# How a nanobody grips a signal peptidase: strands, a nonpolar patch and a charged rim

## The starting pose

The target is an S26 family signal peptidase from Streptomyces, a member of the enzyme family that cuts signal peptides from exported proteins. The binder is a nanobody. Every structure and every binding effect described here is a computed estimate, and only experiments could confirm it.

Target sequence: MRWTAIVVLSLAAGLVWRIRRTNLRVTVVGSSMEPGLPHGTQVFTKRVPPQQLASGDIVVLPEPGSGQLIIKRIAAVGGEPAPEPMDGDPRVPRDMVVLLGDNPSHSHDSRHFGYVPARHIRGRVVRVA

Starting nanobody sequence: QVQLVETGGGLVQAGGSLRLSCAASGNISRIIEMGWYRQAPGKQRELVAAITRRGNPLYADSVQGRFTISRDNAKNAVYLQMNSLTPEDTAVYFCNAVVFRSNYKLSITTYWGQGTQVTVSS

Modelled complex:
């Protein structure tokens, strides 16, 4: 299914533009989300409030540092245990998430760039084409 | 360290319904998602539906509107209600669980059930 509409009518174009801004079609590149989402898989994302994000959600966001769009799984949200404790059972700070790829040997994720603000997440994957 | 037991597969007429169940046991405290994949002969295993512990669902386009995933946290179980079945839904259906590990190294591990056959006849 294509989310890009080429309608030029002023009222219809406004509706189509709003639909495109709230729902994105993203192609998975690379193997970081294997086996569930292989390279080339198309997914549909929905913008959601940061408070509705939960561990287990698959999300799309700009990578910290590079700004390139990446897809990862939320492993933990604020208040949940992570990362590996040194002096106890440290918890994820409020409004932050831990992001991991499902294929850890082929993923650049929170093991490398740390916690990510939940507000930086652009969308949650809700459907796979 | 997570064991998954699927039930509810079988033979059904086209247009019919089935309900799959999957119960998790073992070290279940860090399961962050459970779901269903399917594999037809000669095809790759594909996602059907998944649901997080908080209840956020994810569906394949091919089943959207026909299948409903749900979970019972008290029983550590996930269910797939499959309606309006067609012969194209015939496959082995596998339960899976996605587990976050933080006690040694940050990682995600996926566990799989043995699979249950669903056959939809015309």
């Amino acid at each position: 299914m294509r989310w890009t509409a080429i309608v030029v009518l002023s009222l219809a174009a406004g509706l189509v533009w709003r639909i495109r801004r709230t729902n994105l079609r993203v192609t998975v590149v690379g193997s970081s989300m294997e086996p569930g989402l292989p390279h080339g898989t198309q997914v549909f994302t929905k913008r959601v409030p940061p408070q509705q994000l939960a561990s287990g959600d698959i999300v799309v966001l700009p990578e910290p540092g590079s700004g390139q769009l990446i897809i990862k799984r939320i492993a933990a949200v604020g208040g949940e245990p992570a990362p590996e404790p040194m002096d106890g059972d440290p918890r994820v700070p409020r409004d932050m998430v831990v992001l991991l790829g499902d294929n850890p040997s082929h993923s650049h994720d929170s093991r490398h760039f740390g916690y990510v603000p939940a507000r930086h997440i652009r969308g949650r994957v809700v459907r796979v084409a | 360290q997570v064991q998954l037991v699927e039930t509810g597969g079988g033979l059904v007429q086209a247009g019919g319904s089935l309900r799959l169940s999957c119960a998790a046991s073992g070290n279940i405290s860090r399961i962050i998602e459970m779901g269903w994949y399917r594999q037809a002969p000669g095809k790759q295993r594909e996602l059907v539906a998944a649901i997080t512990r908080r209840g956020n669902p994810l569906y394949a386009d091919s089943v959207q509107g026909r299948f409903t995933i749900s979970r019972d946290n008290a029983k550590n179980a996930v269910y797939l209600q499959m309606n309006s079945l067609t012969p194209e839904d015939t496959a082995v259906y596998f339960c899976n669980a996605v587990v976050f590990r933080s006690n040694y190294k940050l990682s995600i591990t996926t566990y799989w059930g043995q699979g249950t056959q669903v056959t939809v006849s015309s």

Residues are numbered sequentially along each chain, not by an antibody scheme.

In the starting model, CDR2 lies along the target strand V125-V128. The binder's Y59 pairs with V126 and V128, backbone to backbone, and L58 covers V125 to V128 with its side chain. Nearby, R54 and N56 use their side chains to hydrogen-bond to the target backbone around Q51 to L53, and N56 also bonds to D57. In the framework, D61 forms a salt bridge with the target's R127, while Y37 rests on G36 and L47 on V128.

CDR1 and CDR3 cover the other side of the site. The binder's I32 sits against S55 and G56, and E33 forms a salt bridge with R73. From CDR3, F100, L106 and I108 reach a patch that includes the target's A75, P83 and L100, with R73 and R111 at its edges. This starting design is the first parent sequence, and each round is compared with the parent sequence of the moment.

## The CDR3 edge and the CDR1 tip

The first round makes two swaps in CDR3, Y104->D and S107->D. The modelled interaction gets much weaker, and the parent sequence stays. In the parent, Y104 has only a marginal contact with the target's E84, and S107 a similarly slight one with L100. With aspartate at both positions, the model no longer places either side chain reliably. A likely reason is charge: an acid at 104 would sit near the acidic E84, and one at 107 near a nonpolar leucine. The two effects are not separated.

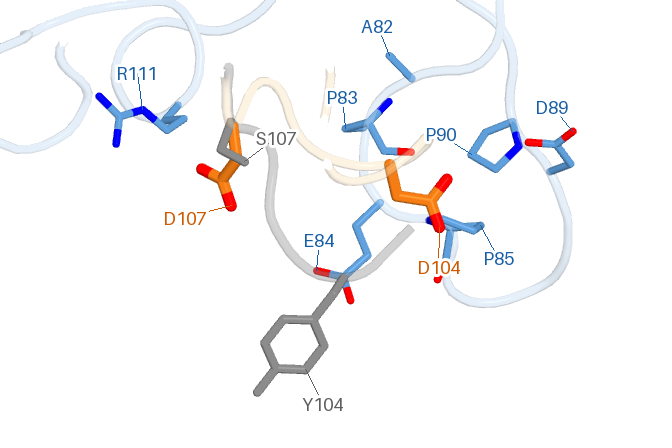
Y104->D and S107->D modelled onto the earlier pose, with old side chains in gray, new ones in orange and target residues, including E84 and R111, in blue. Each close-up shows one of several predicted models, with close polar atoms joined by dashes; the discussion ignores those that don't recur across predictions.

The second round turns to CDR1, with I32->L and E33->L together. The modelled interaction gets stronger, and the pair is carried forward into a new parent sequence. I32 had been resting on S55 and G56; L32 sits against A75 instead. E33 gives up its salt bridge with R73, and L33 makes only light contact with G56 and R73. Elsewhere, the side chain of Y37 gains a hydrogen bond to the backbone of G36, and T110 settles against P35. Perhaps nonpolar side chains suit this stretch well enough to outweigh the lost charge pair, but the round cannot say which leucine helps.

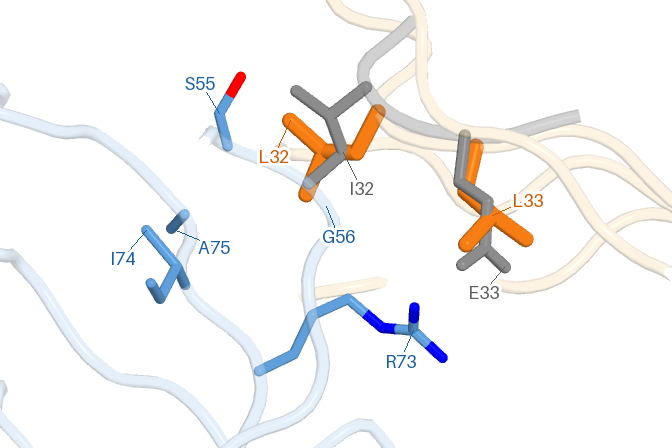
I32->L and E33->L in CDR1, shown with the target's S55, G56, R73, I74 and A75.

## The CDR3 patch and the CDR2 strand

Next come F100->S and I108->K, both in CDR3. The prediction falls sharply, to a much weaker interaction, and the parent sequence is kept. F100 had covered the target's A75, P83 and L100, while I108 lay against R73, L100 and D102. Neither replacement has a reliably modelled position. The pair exchanges two nonpolar side chains for a small polar one and a positive one, a poor match for a largely nonpolar patch with R73 beside it. How much each swap costs is unknown.

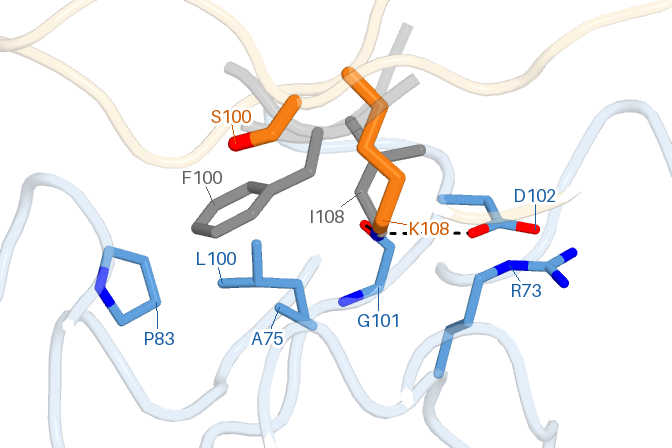
F100->S and I108->K in CDR3, shown with target residues including R73, A75, P83, L100 and D102.

The following round swaps two neighbours in CDR2, L58->F and Y59->F. Again the modelled interaction is much weaker, and the parent sequence does not change. L58 is the residue spread over V125, V126, R127 and V128; Y59 contributes a backbone-to-backbone hydrogen bond with V128. After the swaps, neither phenylalanine is placed reliably. The bulk of an aromatic ring at 58 may not fit against the strand, though this pair alone cannot show whether 58 or 59 is responsible.

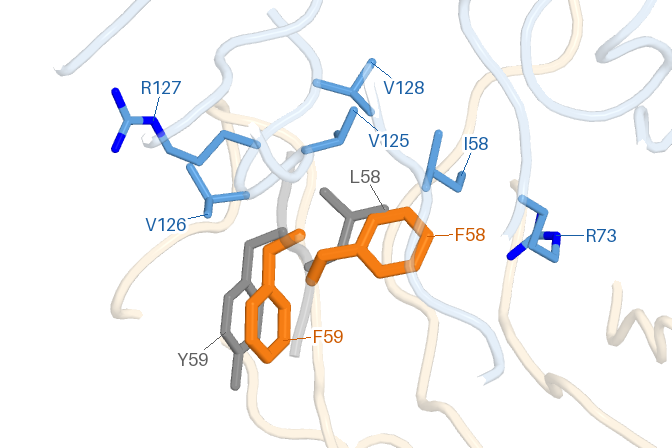
L58->F and Y59->F in CDR2, shown with the target's I58, R73 and V125 to V128.

Back in CDR3, S107->N and I108->V are tried together. The computed interaction gets much weaker, so the parent sequence stands. This is a striking result, because the contacts hardly move: N107 stays against P104 as S107 did, and V108 keeps L100 and D102 but loses R73. N56 even gains contact with R124. The shorter valine may fill its place less well, but the contacts do not account for so large a drop, and the two swaps remain entangled.

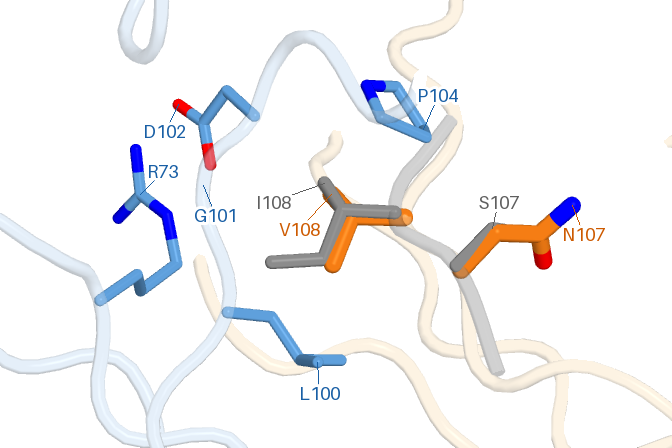
S107->N and I108->V in CDR3, shown with the target's R73, L100, G101, D102 and P104.

## CDR1 beside A75

A single swap, L32->F, revisits one of the leucines now in CDR1. The modelled interaction becomes much weaker, and the parent sequence keeps L32. That leucine sits against the target's A75, whereas the model cannot settle on a position for F32. The larger, rigid aromatic ring probably has too little room here.

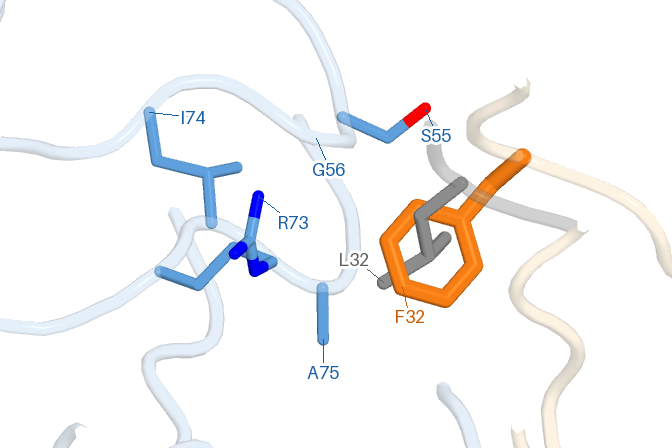
L32->F in CDR1, shown with the target's S55, G56, R73, I74 and A75.

Two positions earlier, R30->L is tested alone. It too makes the predicted interaction much weaker, and is not carried forward. R30 makes only a marginal contact with A75, and L30 makes no lasting contact with the target at all. Losing so slight a contact does not explain a large drop. The loss of a positive, polar side chain may matter in some way the contacts do not reveal.

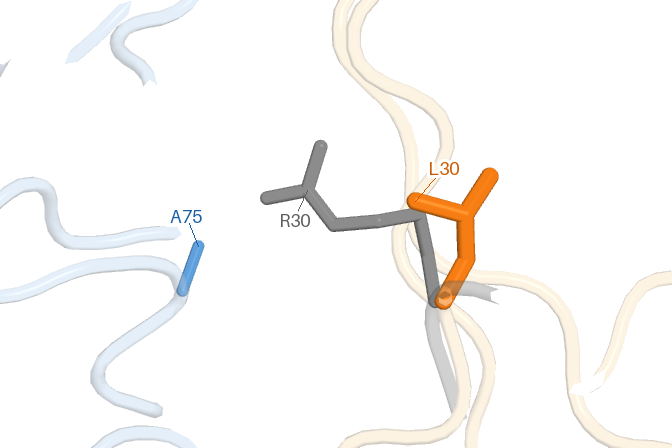
R30->L in CDR1, shown with the target's A75.

## CDR2 on the strand, CDR3 on the patch

At position 58 the swap is now L58->I. The modelled interaction is about as strong as before, and the parent sequence is retained. I58 in the binder still covers V125, V126 and R127, trading V128 for the target's own I58. The side chain of R54 gains a hydrogen bond to the backbone of Q51, while L32 loses A75 and N56 loses its packing against D57. Isoleucine has the same size and nonpolar character as leucine, which may be why little changes overall.

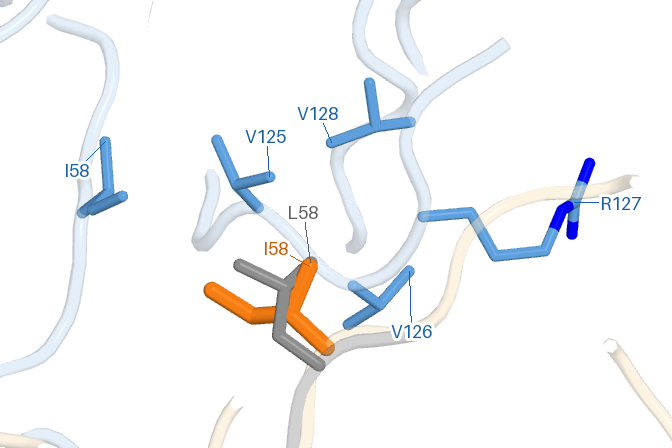
L58->I in CDR2, shown with the target's I58 and V125 to V128.

In CDR3, F100->L replaces an aromatic side chain with a smaller, flexible one. The modelled interaction gets stronger, and the swap enters the parent sequence. F100 had touched A75, P83 and the target's L100; the binder's new L100 keeps A75 and P83 only. Around it, L33 now rests on G56, N56 on R124 and L106 on E84. A plausible reading is that the slimmer side chain stays nonpolar while letting its neighbours sit closer.

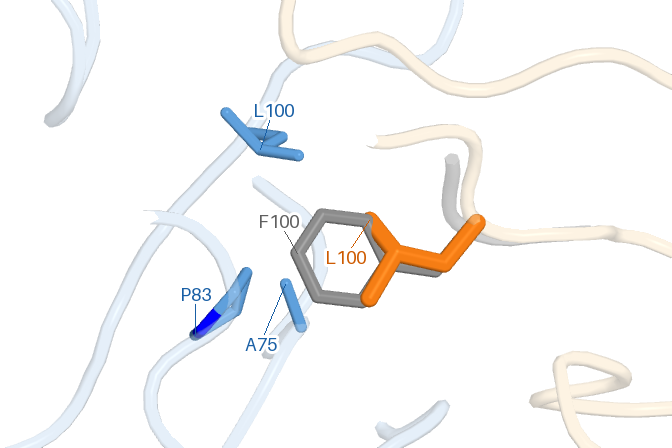
F100->L in CDR3, shown with the target's A75, P83 and L100.

Position 58 comes up again with L58->A. This time the prediction is a much weaker interaction, and L58 remains. The leucine's broad contact with V125 to V128 is gone, and A58 has no dependable position in the model. Alanine is nonpolar but probably too small to cover the strand.

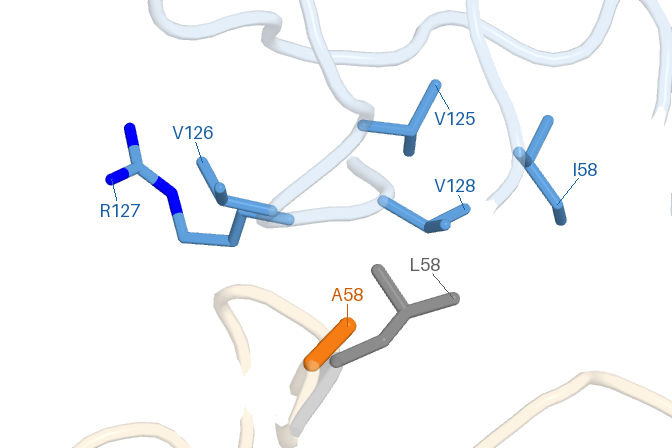
L58->A in CDR2, modelled onto the earlier pose, with the target's I58 and V125 to V128.

Next door, Y59->L is made alone. The modelled interaction holds roughly level, and the parent sequence is unchanged. Both backbone-to-backbone hydrogen bonds, with V126 and V128, survive, although D61 loses its packing against R127. Since the listed contacts of this residue come from its backbone, changing the side chain may matter little.

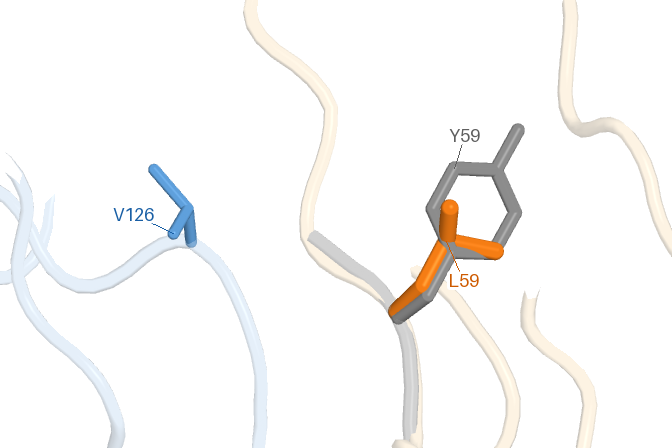
Y59->L in CDR2, shown with the target's V126.

T52->S in CDR2 and V98->I in CDR3 are then made together. The predicted interaction gets weaker, though not drastically, and neither is kept. T52 had rested on G56 and D57; S52 only grazes A54, S55 and D57. I98 stays against R73, just as V98 did. The contacts point towards the smaller serine, which lacks threonine's methyl group, but the pair does not prove it.

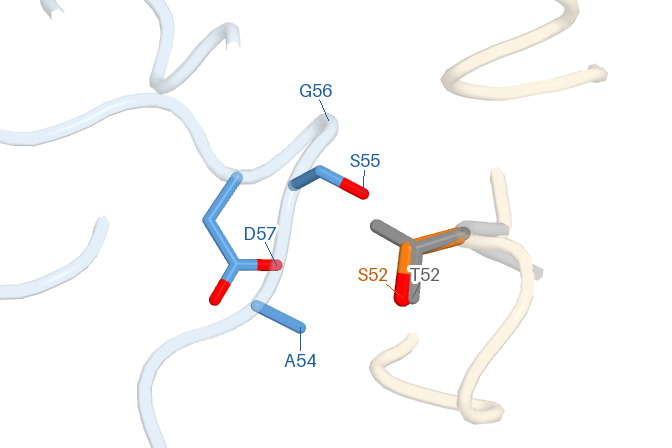
T52->S in CDR2, shown with the target's A54, S55, G56 and D57.

## The CDR2 anchor and the CDR1 fringe

N56->S and L58->F now change two CDR2 residues at once. The modelled interaction gets much weaker, and the parent sequence stays. N56 had bonded through its side chain to D57 and to the backbone of Q52, as well as touching R124; S56 merely brushes D57. F58 holds on to V126 alone. Y59 also loses its backbone bond with V126, and L33 and T52 lose contacts, while W112 gains one with P35. Serine is probably too short to replace asparagine's bonds, but its share of the damage cannot be read from this pair.

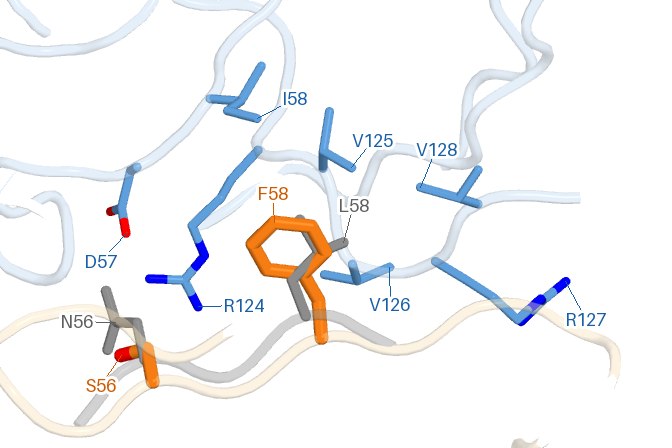
N56->S and L58->F in CDR2, shown with the target's D57, I58, R124 and V125 to V128.

L58->F is also tested by itself. The modelled interaction is again much weaker, and the leucine stays. F58 touches the target's I58, V125, V126 and V128, so it still covers much of the strand, but it loses R127. N56 loses its packing against D57 and R124, and L33 leaves G56. The ring's bulk may push neighbouring residues out of place. This swap alone is enough for a large loss, whatever N56->S adds.

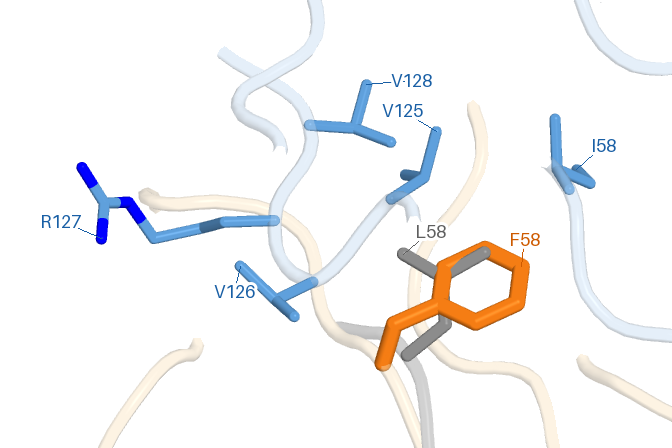
L58->F in CDR2, shown with the target's I58 and V125 to V128.

In CDR1, R30->H replaces one polar, basic side chain with another. The modelled interaction is essentially unchanged, and the parent sequence keeps its arginine. R30 has only a faint contact with P83, and H30 has no lasting one. Histidine stays polar, which may be why it is tolerated where leucine was not, but the contacts cannot confirm that.

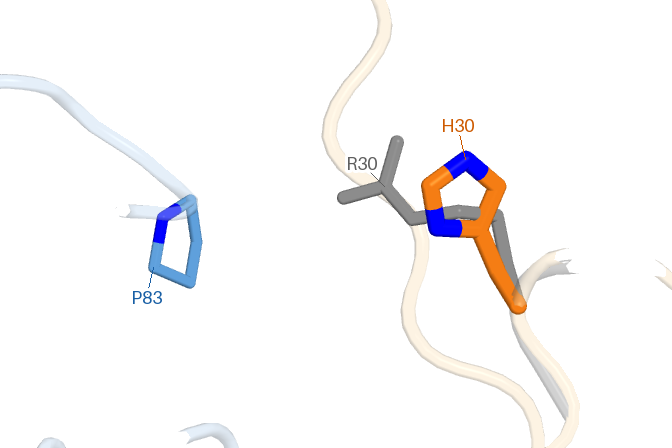
R30->H in CDR1, shown with the target's P83.

## The design that emerges

The overall best is the parent sequence carrying I32->L, E33->L and F100->L. Its modelled interaction is far stronger than that of the starting design.

Final nanobody sequence: QVQLVETGGGLVQAGGSLRLSCAASGNISRILLMGWYRQAPGKQRELVAAITRRGNPLYADSVQGRFTISRDNAKNAVYLQMNSLTPEDTAVYFCNAVVLRSNYKLSITTYWGQGTQVTVSS

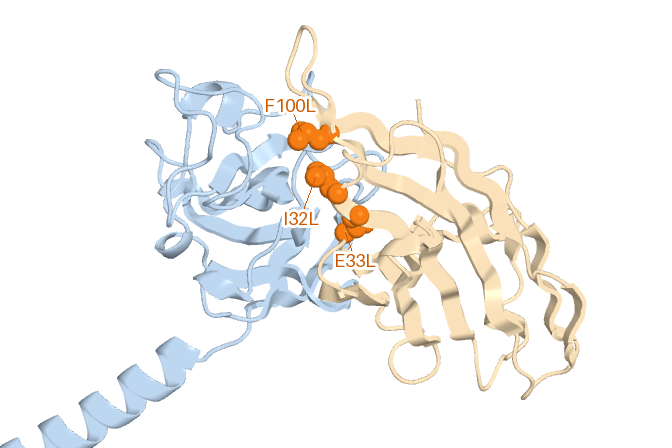
The whole final complex, with the target in pale blue, the binder in pale orange and the side chains that differ from the start as orange spheres.

## What this target wants from a binder

The predictions favor a binder that runs alongside the V125-V128 strand and covers it with a mid-sized aliphatic side chain at 58. Leucine and isoleucine do about equally well there, alanine appears too small and phenylalanine too bulky. At 59 the backbone pairing seems to count for more than the side chain, since leucine is tolerated. D61, never varied, answers R127 with a negative charge.

Around Q51 to D57, the model relies on the side chains of R54 and N56 for hydrogen bonds. Keeping N56 and T52 looks prudent, though each was changed only alongside another residue.

Near A75 and P83, the predictions favor leucine over phenylalanine at both 32 and 100. Leucine at 33 arrived with L32, so its own value is unproven. I108 is best left alone, with the caution that it too was changed only in pairs. At 30, a basic, polar residue looks safer than leucine.

What to avoid, then, is aromatic bulk at 32 and 58, and, more tentatively, new acids near E84 or a lysine near R73. The final model still has one possible weak point: the binder's K105 lies close to the target's R111, placing two positive charges side by side.